A tryptophan on a strand of the target, a HutD family protein, marks a surface of nonpolar side chains and prolines bordered by charged residues. A 65-residue minibinder is modelled against this surface. All structures and binding effects described here are computed predictions, and none should be taken as an experimental result.

Target sequence: MQALPVVRYADLSAQPWKNGKGVSRTVLSDSDARGAWSWKVSVAEISQAQPYSQYPGIQRIQVALGPGEIDLNIGGQAHRLHAGEQVAFAGEDEVSVAPLGTGFLALNLMFVGEKWEAKVSTIGAASLRATSGEGKILVAQDEYCRADGEPLARLDALIVPAESQVTTAGHFYLVAFTPLAKVSDSEA

Starting binder sequence: MESEKEHIKRLLEILRNMKNPNMRGFLIQVIKLALKQAEKEYGIDVEDLREELKEIMRRFEEMDL

Predicted complex (target, then binder):
Amino acid sequence: MQALPVVRYADLSAQPWKNGKGVSRTVLSDSDARGAWSWKVSVAEISQAQPYSQYPGIQRIQVALGPGEIDLNIGGQAHRLHAGEQVAFAGEDEVSVAPLGTGFLALNLMFVGEKWEAKVSTIGAASLRATSGEGKILVAQDEYCRADGEPLARLDALIVPAESQVTTAGHFYLVAFTPLAKVSDSEA
Amino acid sequence: MESEKEHIKRLLEILRNMKNPNMRGFLIQVIKLALKQAEKEYGIDVEDLREELKEIMRRFEEMDL
Repeated sequence: MQALPVVRYADLSAQPWKNGKGVSRTVLSDSDARGAWSWKVSVAEISQAQPYSQYPGIQRIQVALGPGEIDLNIGGQAHRLHAGEQVAFAGEDEVSVAPLGTGFLALNLMFVGEKWEAKVSTIGAASLRATSGEGKILVAQDEYCRADGEPLARLDALIVPAESQVTTAGHFYLVAFTPLAKVSDSEA
Repeated sequence: MESEKEHIKRLLEILRNMKNPNMRGFLIQVIKLALKQAEKEYGIDVEDLREELKEIMRRFEEMDL
């Protein structure tokens, strides 16, 4: 049996936000020793209405995980997200949010848009392979998910690195990103 | 147990030949996670693989690639 890396949601440390209005759990990122990163996958618990911090040069995709809904205002445009729905916005956009209930969770993908293309989609039962030029992270939607027959708890993340494959059962959010080839090489 | 070590060895070989700096970063984090999982969940001695990862990372820094 091939054991791909798994990040167990239950093992993640909650990091309260400075404003006290939410908590984040980092699933995985490429943070270096100084804390700099070019991509980050996290789960946020959003407890109160608030503005988001701005992150120039960062692209964001937010997936509503429920329970309940969340209202977002992005640059003056109102959005209401139900569980499973997502929205993309630039990190420099003015964004405010208001959860419409308690315990609301969001899956967040943040990435440097000059370095990465990225998206979040959903998949069910599948045979999935990552090529050498892509990163894939599968986030279990519920406790019925399996990867190569091994059970996953809700929000556990399975990593499918380059040239690896997995057969899934259940429903996942698929976080997929590929590097943009040009920007870091242009300085030469 | 041996399949976990073989999987990590394959990831290390992919990393060794990885030219794209962004994908190097991604794969380094994946290998670190796999090493931790092999040790914590399966009790596997991974020190040789951990040293191999360090050596590869050092080579990347020296090559300025």

The binder's second helix supplies most of the starting interface. Its F26 meets that tryptophan, the target's W39, while its M23, V30 and L33 cover neighbouring nonpolar surface. Each round makes one or more replacements in the incumbent, the best design so far, and is compared with it.

Round 1 makes L33I, where the binder's leucine rests on the target's P5 and V7. Under L33I, predicted affinity for the target goes down, and the starting design remains the incumbent. The variant has no reliable modelled pose, so its contacts cannot be read. Since the two side chains are equal in size and both nonpolar, shape probably matters in this setting.

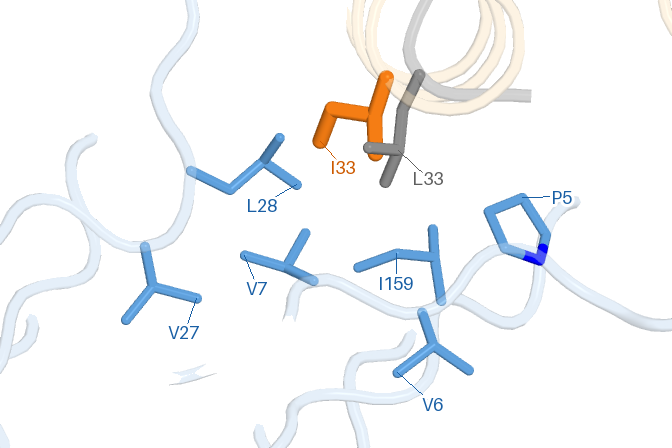
L33I beside the target's P5, V7 and I159, with the old side chain gray, the new one orange and target residues blue. The close-ups each come from a single predicted structure, whose polar contacts are dashed; a bond that most other predictions lack is treated as absent in the text.

Round 2 evaluates R10P/F26L/E41M. The binder's R10 grazes target Q2, F26 lies against W39, G135 and F177, and E41 forms a salt bridge with R8. This binder is predicted to bind more weakly than the incumbent and is set aside. Its placement is uncertain. Proline could disrupt the first helix, leucine offers less surface than a ring, and methionine cannot pair charges, so any of them might be responsible.

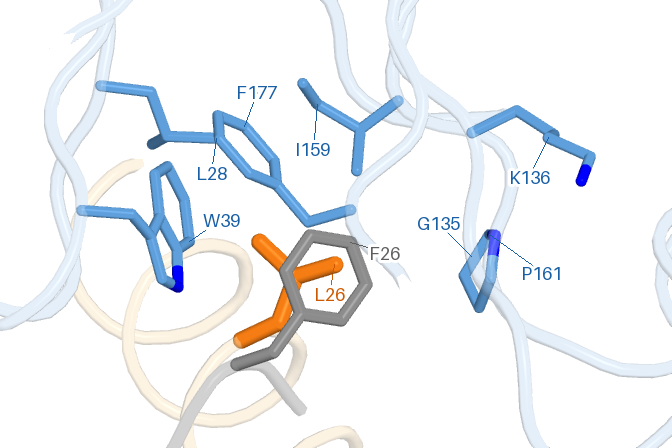
F26L among the target's W39, G135 and F177.

Round 3 tries L11A/F26Y/A34N. Besides F26, this alters the binder's L11, which leans on target P161, and A34, which just reaches P5. This form is expected to grip the target less tightly and is not kept. No dependable pose emerges. Shortening L11 may uncover the proline, while the other replacements bring polar groups to largely nonpolar surroundings.

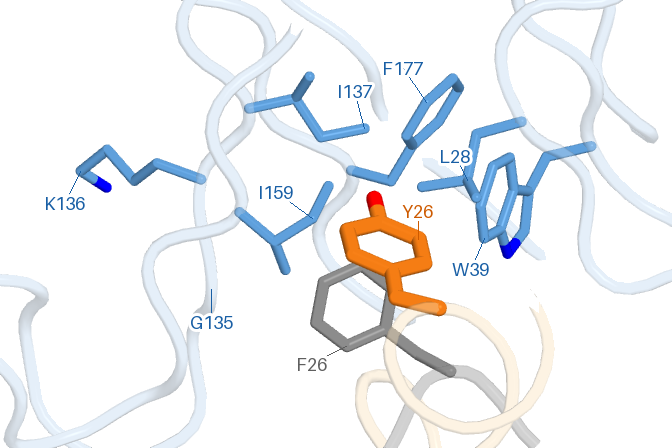
F26Y with the target's W39, I137 and F177.

Round 4 introduces M23R/Q29E/A34S. The binder's M23 spans target W116, G133, E134 and P179, Q29 touches D30, and A34 sits at the edge of P5. Under these replacements, computed affinity falls, and the incumbent stands. The binding arrangement is unresolved. Plausible costs are a charge partly buried at position 23 and repulsion between the new glutamate and target D30.

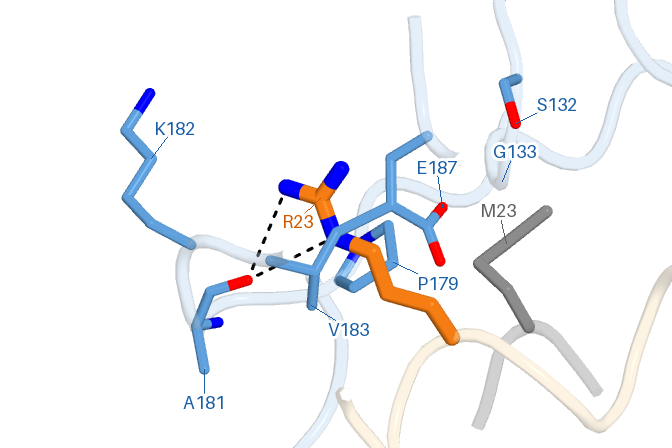
M23R near the target's S132, G133 and P179.

Round 5 evaluates I14Y/L33Q/Q37I. The binder's I14 contacts target A162 and E163, L33 covers P5 and V7, and Q37 hydrogen-bonds to the backbone of V6. This binder is modelled as binding more weakly than the incumbent and is dropped. It too lacks a trustworthy pose. Isoleucine cannot supply the side-chain hydrogen bond, although the bulky tyrosine or the polar glutamine could also contribute.

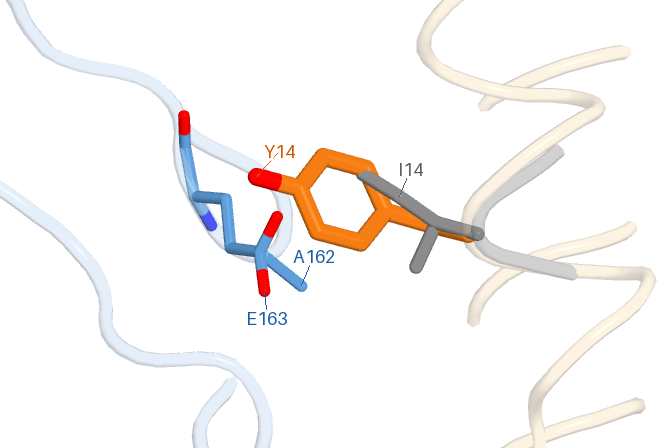
I14Y by the target's A162 and E163, with the variant laid onto the earlier design's pose.

Round 6 makes L27Q, at a binder leucine that only brushes target P161. The L27Q form is predicted to grip the target more tightly and becomes the incumbent. The glutamine lightly touches P161 and A162, while binder I14 loses its packing against A162. These small shifts do not explain the gain, though an amide may suit a partly exposed loop edge better than leucine does.

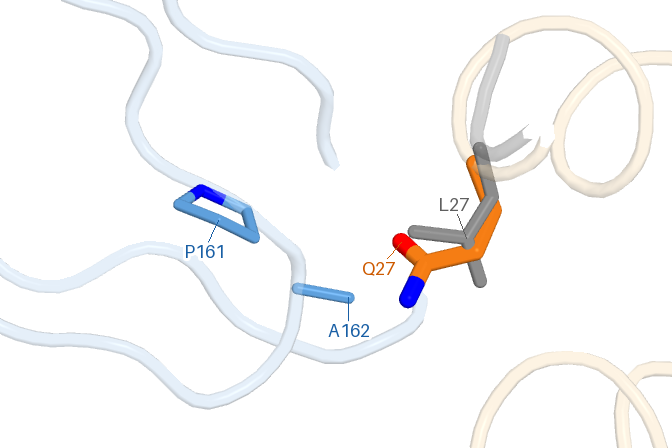
L27Q next to the target's P161 and A162.

Round 7 tries L33N/Y42H. In the incumbent, L33 lies on the target's P5, V7 and I159, and Y42 makes glancing contact with A3. Under L33N/Y42H, predicted affinity drops sharply, and the pair is discarded. The variant cannot be placed with confidence. Asparagine is the likelier cause, since it puts a short polar group against a nonpolar patch, but neither replacement is tested alone.

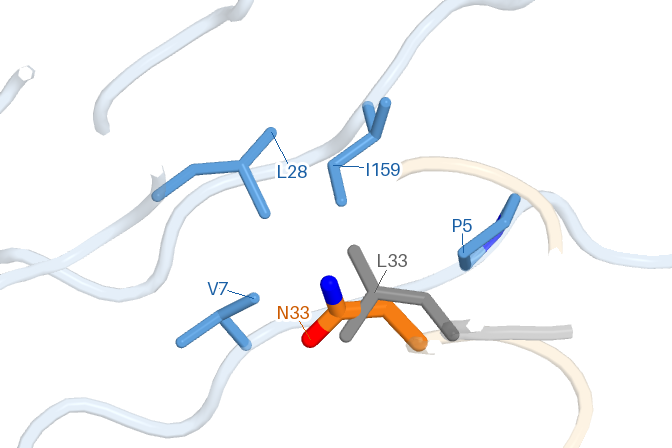
L33N facing the target's P5, V7 and I159.

Round 8 evaluates M23R/F26I/E41A. The binder's M23 still reaches from target W116 to P179, F26 meets W39, G135 and I137, and E41 now only skims R8. This binder is expected to bind far more weakly than the incumbent, which stays. No reliable pose is available. Losing the methionine and the ring together probably strips much of the nonpolar packing from this end of the helix.

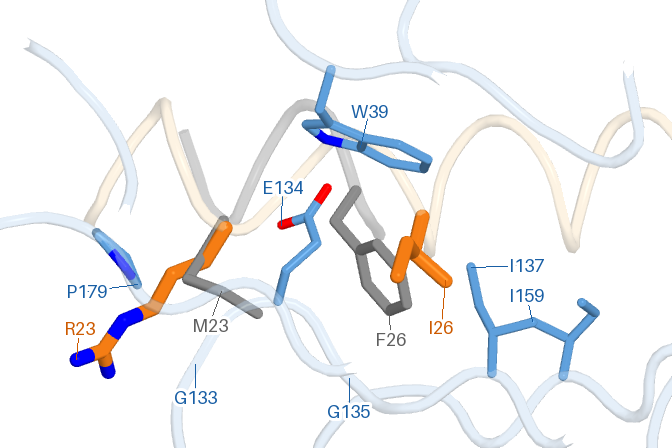
F26I and M23R with the target's W39, G133, I137 and P179.

Round 9 introduces S3T/L11F/A34F. The backbone of binder S3 hydrogen-bonds to target Q2, L11 rests on P161, and A34 is barely within reach of P5. This form is modelled as gripping the target more tightly, and all three replacements are carried forward. T3 has no lasting contact, F11 stays on P161, and F34 covers L4 and P5. Binder F26 trades I137 for W116, while N22 loses a hydrogen bond to the backbone of K115 and takes over from N20 on P179. Aromatic rings stack well on prolines, which may explain the gain without showing which ring matters.

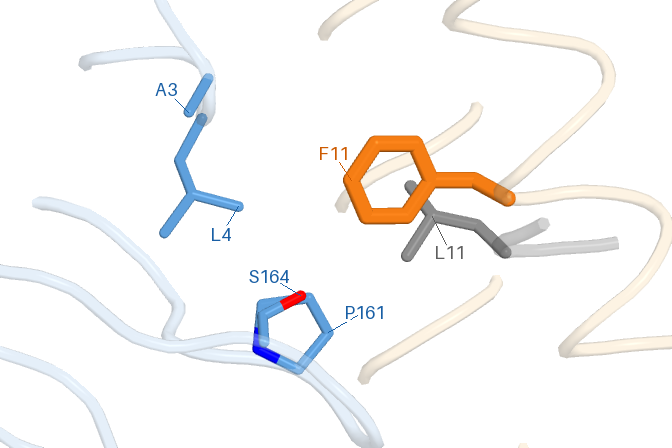
L11F near the target's L4, P161 and S164.

Round 10 makes H7T/F34A. The binder's H7 grazes target Q2, and the newly added F34 lies on L4 and P5. Under H7T/F34A, computed affinity goes up, giving a new incumbent. T7 settles against Q2, and the restored alanine only brushes P5. Binder F11 now reaches P5 as well, R10 hydrogen-bonds to the backbone of E163, and N20 again replaces N22 on P179. The ring at position 34 is evidently dispensable, perhaps because smaller neighbours let F11 fit between the target's prolines.

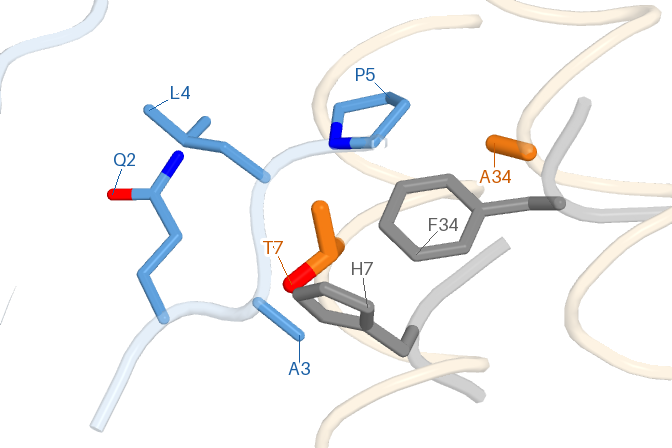
F34A and H7T along the target's Q2, L4 and P5.

Round 11 evaluates V30A/L33V. The binder's V30 sits on target P161, and L33 on P5 and V7. This binder is predicted to bind more strongly than the incumbent and succeeds it. A30 keeps P161, while V33 meets P5, V6, V7 and I159. Binder Q27 gains a hydrogen bond to the backbone of A162, F26 reaches K136, and Q29 reaches L28. Shorter side chains probably let the helix sit closer. Valine branches near the backbone just as isoleucine does, so branching alone cannot explain round 1; length, or the accompanying V30A, may make the difference.

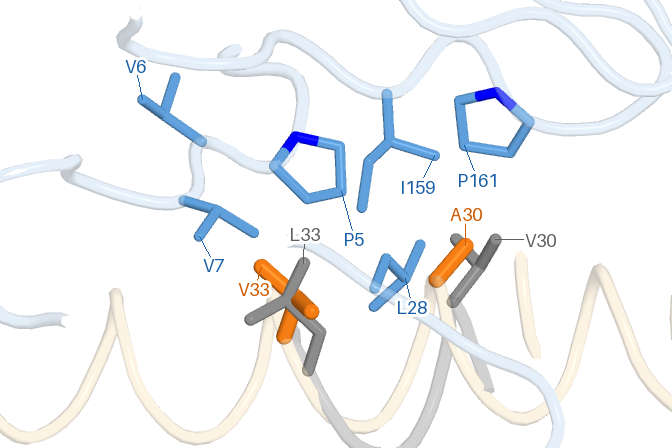
L33V and V30A against the target's P5, V7, I159 and P161.

Round 12 tries M18F/E41A. The binder's M18 lightly touches target S132 and A162, and E41 again forms a salt bridge with R8. The M18F/E41A form is expected to grip the target about as tightly, so the incumbent is retained. F18 presses against S132 and A162, whereas A41 makes no steady contact. Contacts elsewhere are both gained and lost. The new packing may offset the missing salt bridge, or neither may matter much.

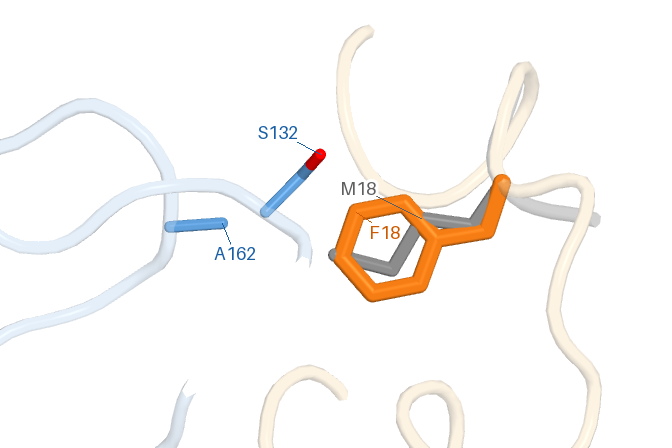
M18F beside the target's S132 and A162.

Round 13 introduces M18R/N20S/N22D. Binder M18 skims target S132 and A162, N20 touches P179, and N22 contacts W116 and P179 while hydrogen-bonding to the backbone of K115. Under these replacements, predicted affinity holds about steady, and they are not adopted. R18 hydrogen-bonds to the backbone of S132, S20 loses touch with the target, and D22 keeps only P179. This edge of the interface seems tolerant of exchanged polar contacts.

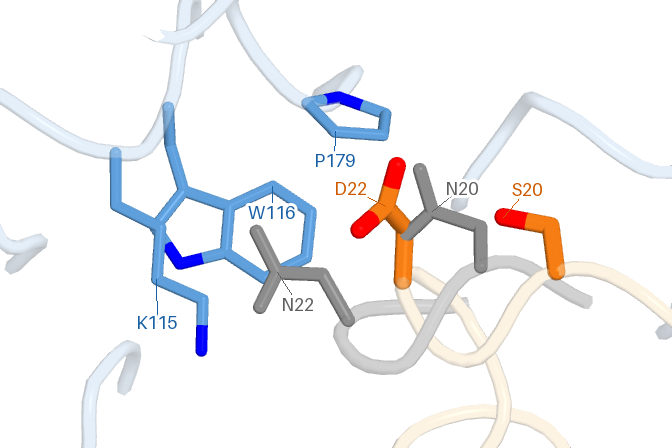
N22D and N20S near the target's K115, W116 and P179.

Round 14 evaluates I14T/N20S. The binder's I14 is in faint contact with target A162 and E163, and N20 lies on P179. This binder is computed to bind about as strongly as the incumbent, which is kept. T14 rests against A162, and S20 against V183. Both positions appear peripheral enough to accept small polar side chains.

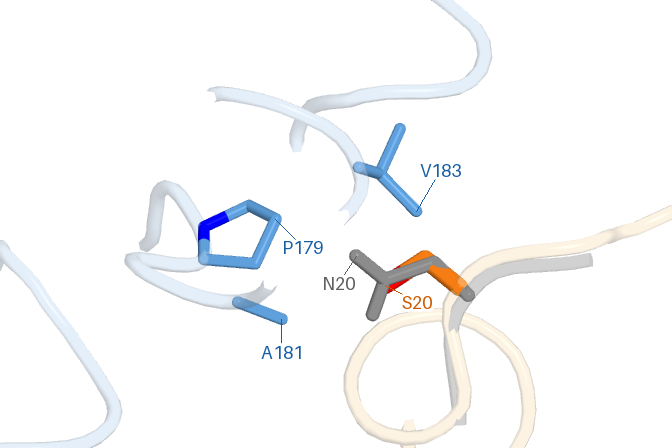
N20S with the target's P179, A181 and V183.

Round 15 makes N22D/E41R/Y42H. Binder N22 holds the target's K115 backbone and touches W116 and P179, E41 pairs with R8, and Y42 grazes A3. This form is predicted to grip the target more tightly and becomes the incumbent. D22 keeps only P179, and H42 has no steady contact. R41 forms a salt bridge with target D11 and lies against R8 despite their like charges. Among other shifts, binder Q37 gains a hydrogen bond to the backbone of L4, and F26 trades K136 for V160. The new charge pairing is a plausible contributor, although no variant isolates it.

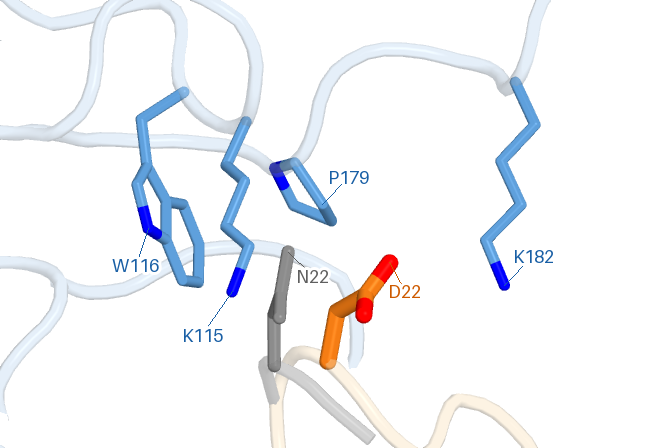
N22D near the target's K115, W116, P179 and K182.

This last incumbent is the best design overall, with a confidently modelled interface and much stronger predicted binding than the start. It carries S3T/H7T/L11F/N22D/L27Q/V30A/L33V/E41R/Y42H.

Final binder sequence: METEKETIKRFLEILRNMKNPDMRGFQIQAIKVALKQAEKRHGIDVEDLREELKEIMRRFEEMDL

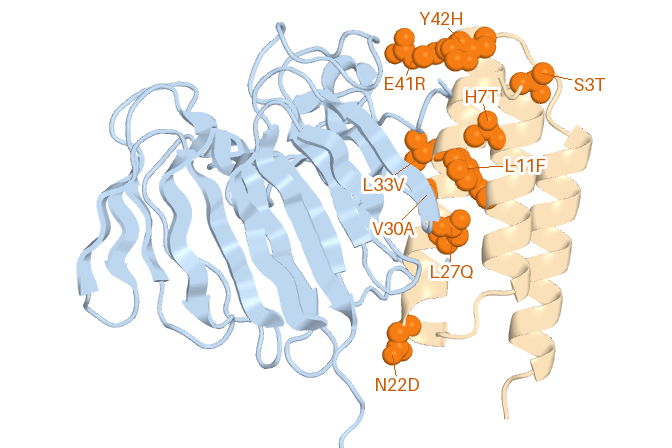
The final complex, with the target pale blue, the binder pale orange and side chains that differ from the start as orange spheres.

For this target, the predictions favor a closely seated helix with a nonpolar centre. They favor phenylalanine at binder position 26, against target W39, I137, I159 and F177, and methionine at 23, between W116 and P179. Every variant replacing either has weaker predicted binding, though always alongside other replacements. They also favor small side chains further along the helix, with alanine at 30 on P161, valine at 33 on P5 through V7 and I159, and alanine at 34, together with phenylalanine at 11 across P5 and P161.

At the margins, the predictions favor glutamines at binder positions 27 and 37 to hydrogen-bond with the target's backbone, and they accommodate arginine at 41 beside D11. Positions 18, 20 and 22 appear permissive. What they suggest avoiding is arginine at 23, a smaller or more polar side chain at 26, and a polar one at 33, where even isoleucine is disfavored in the starting design.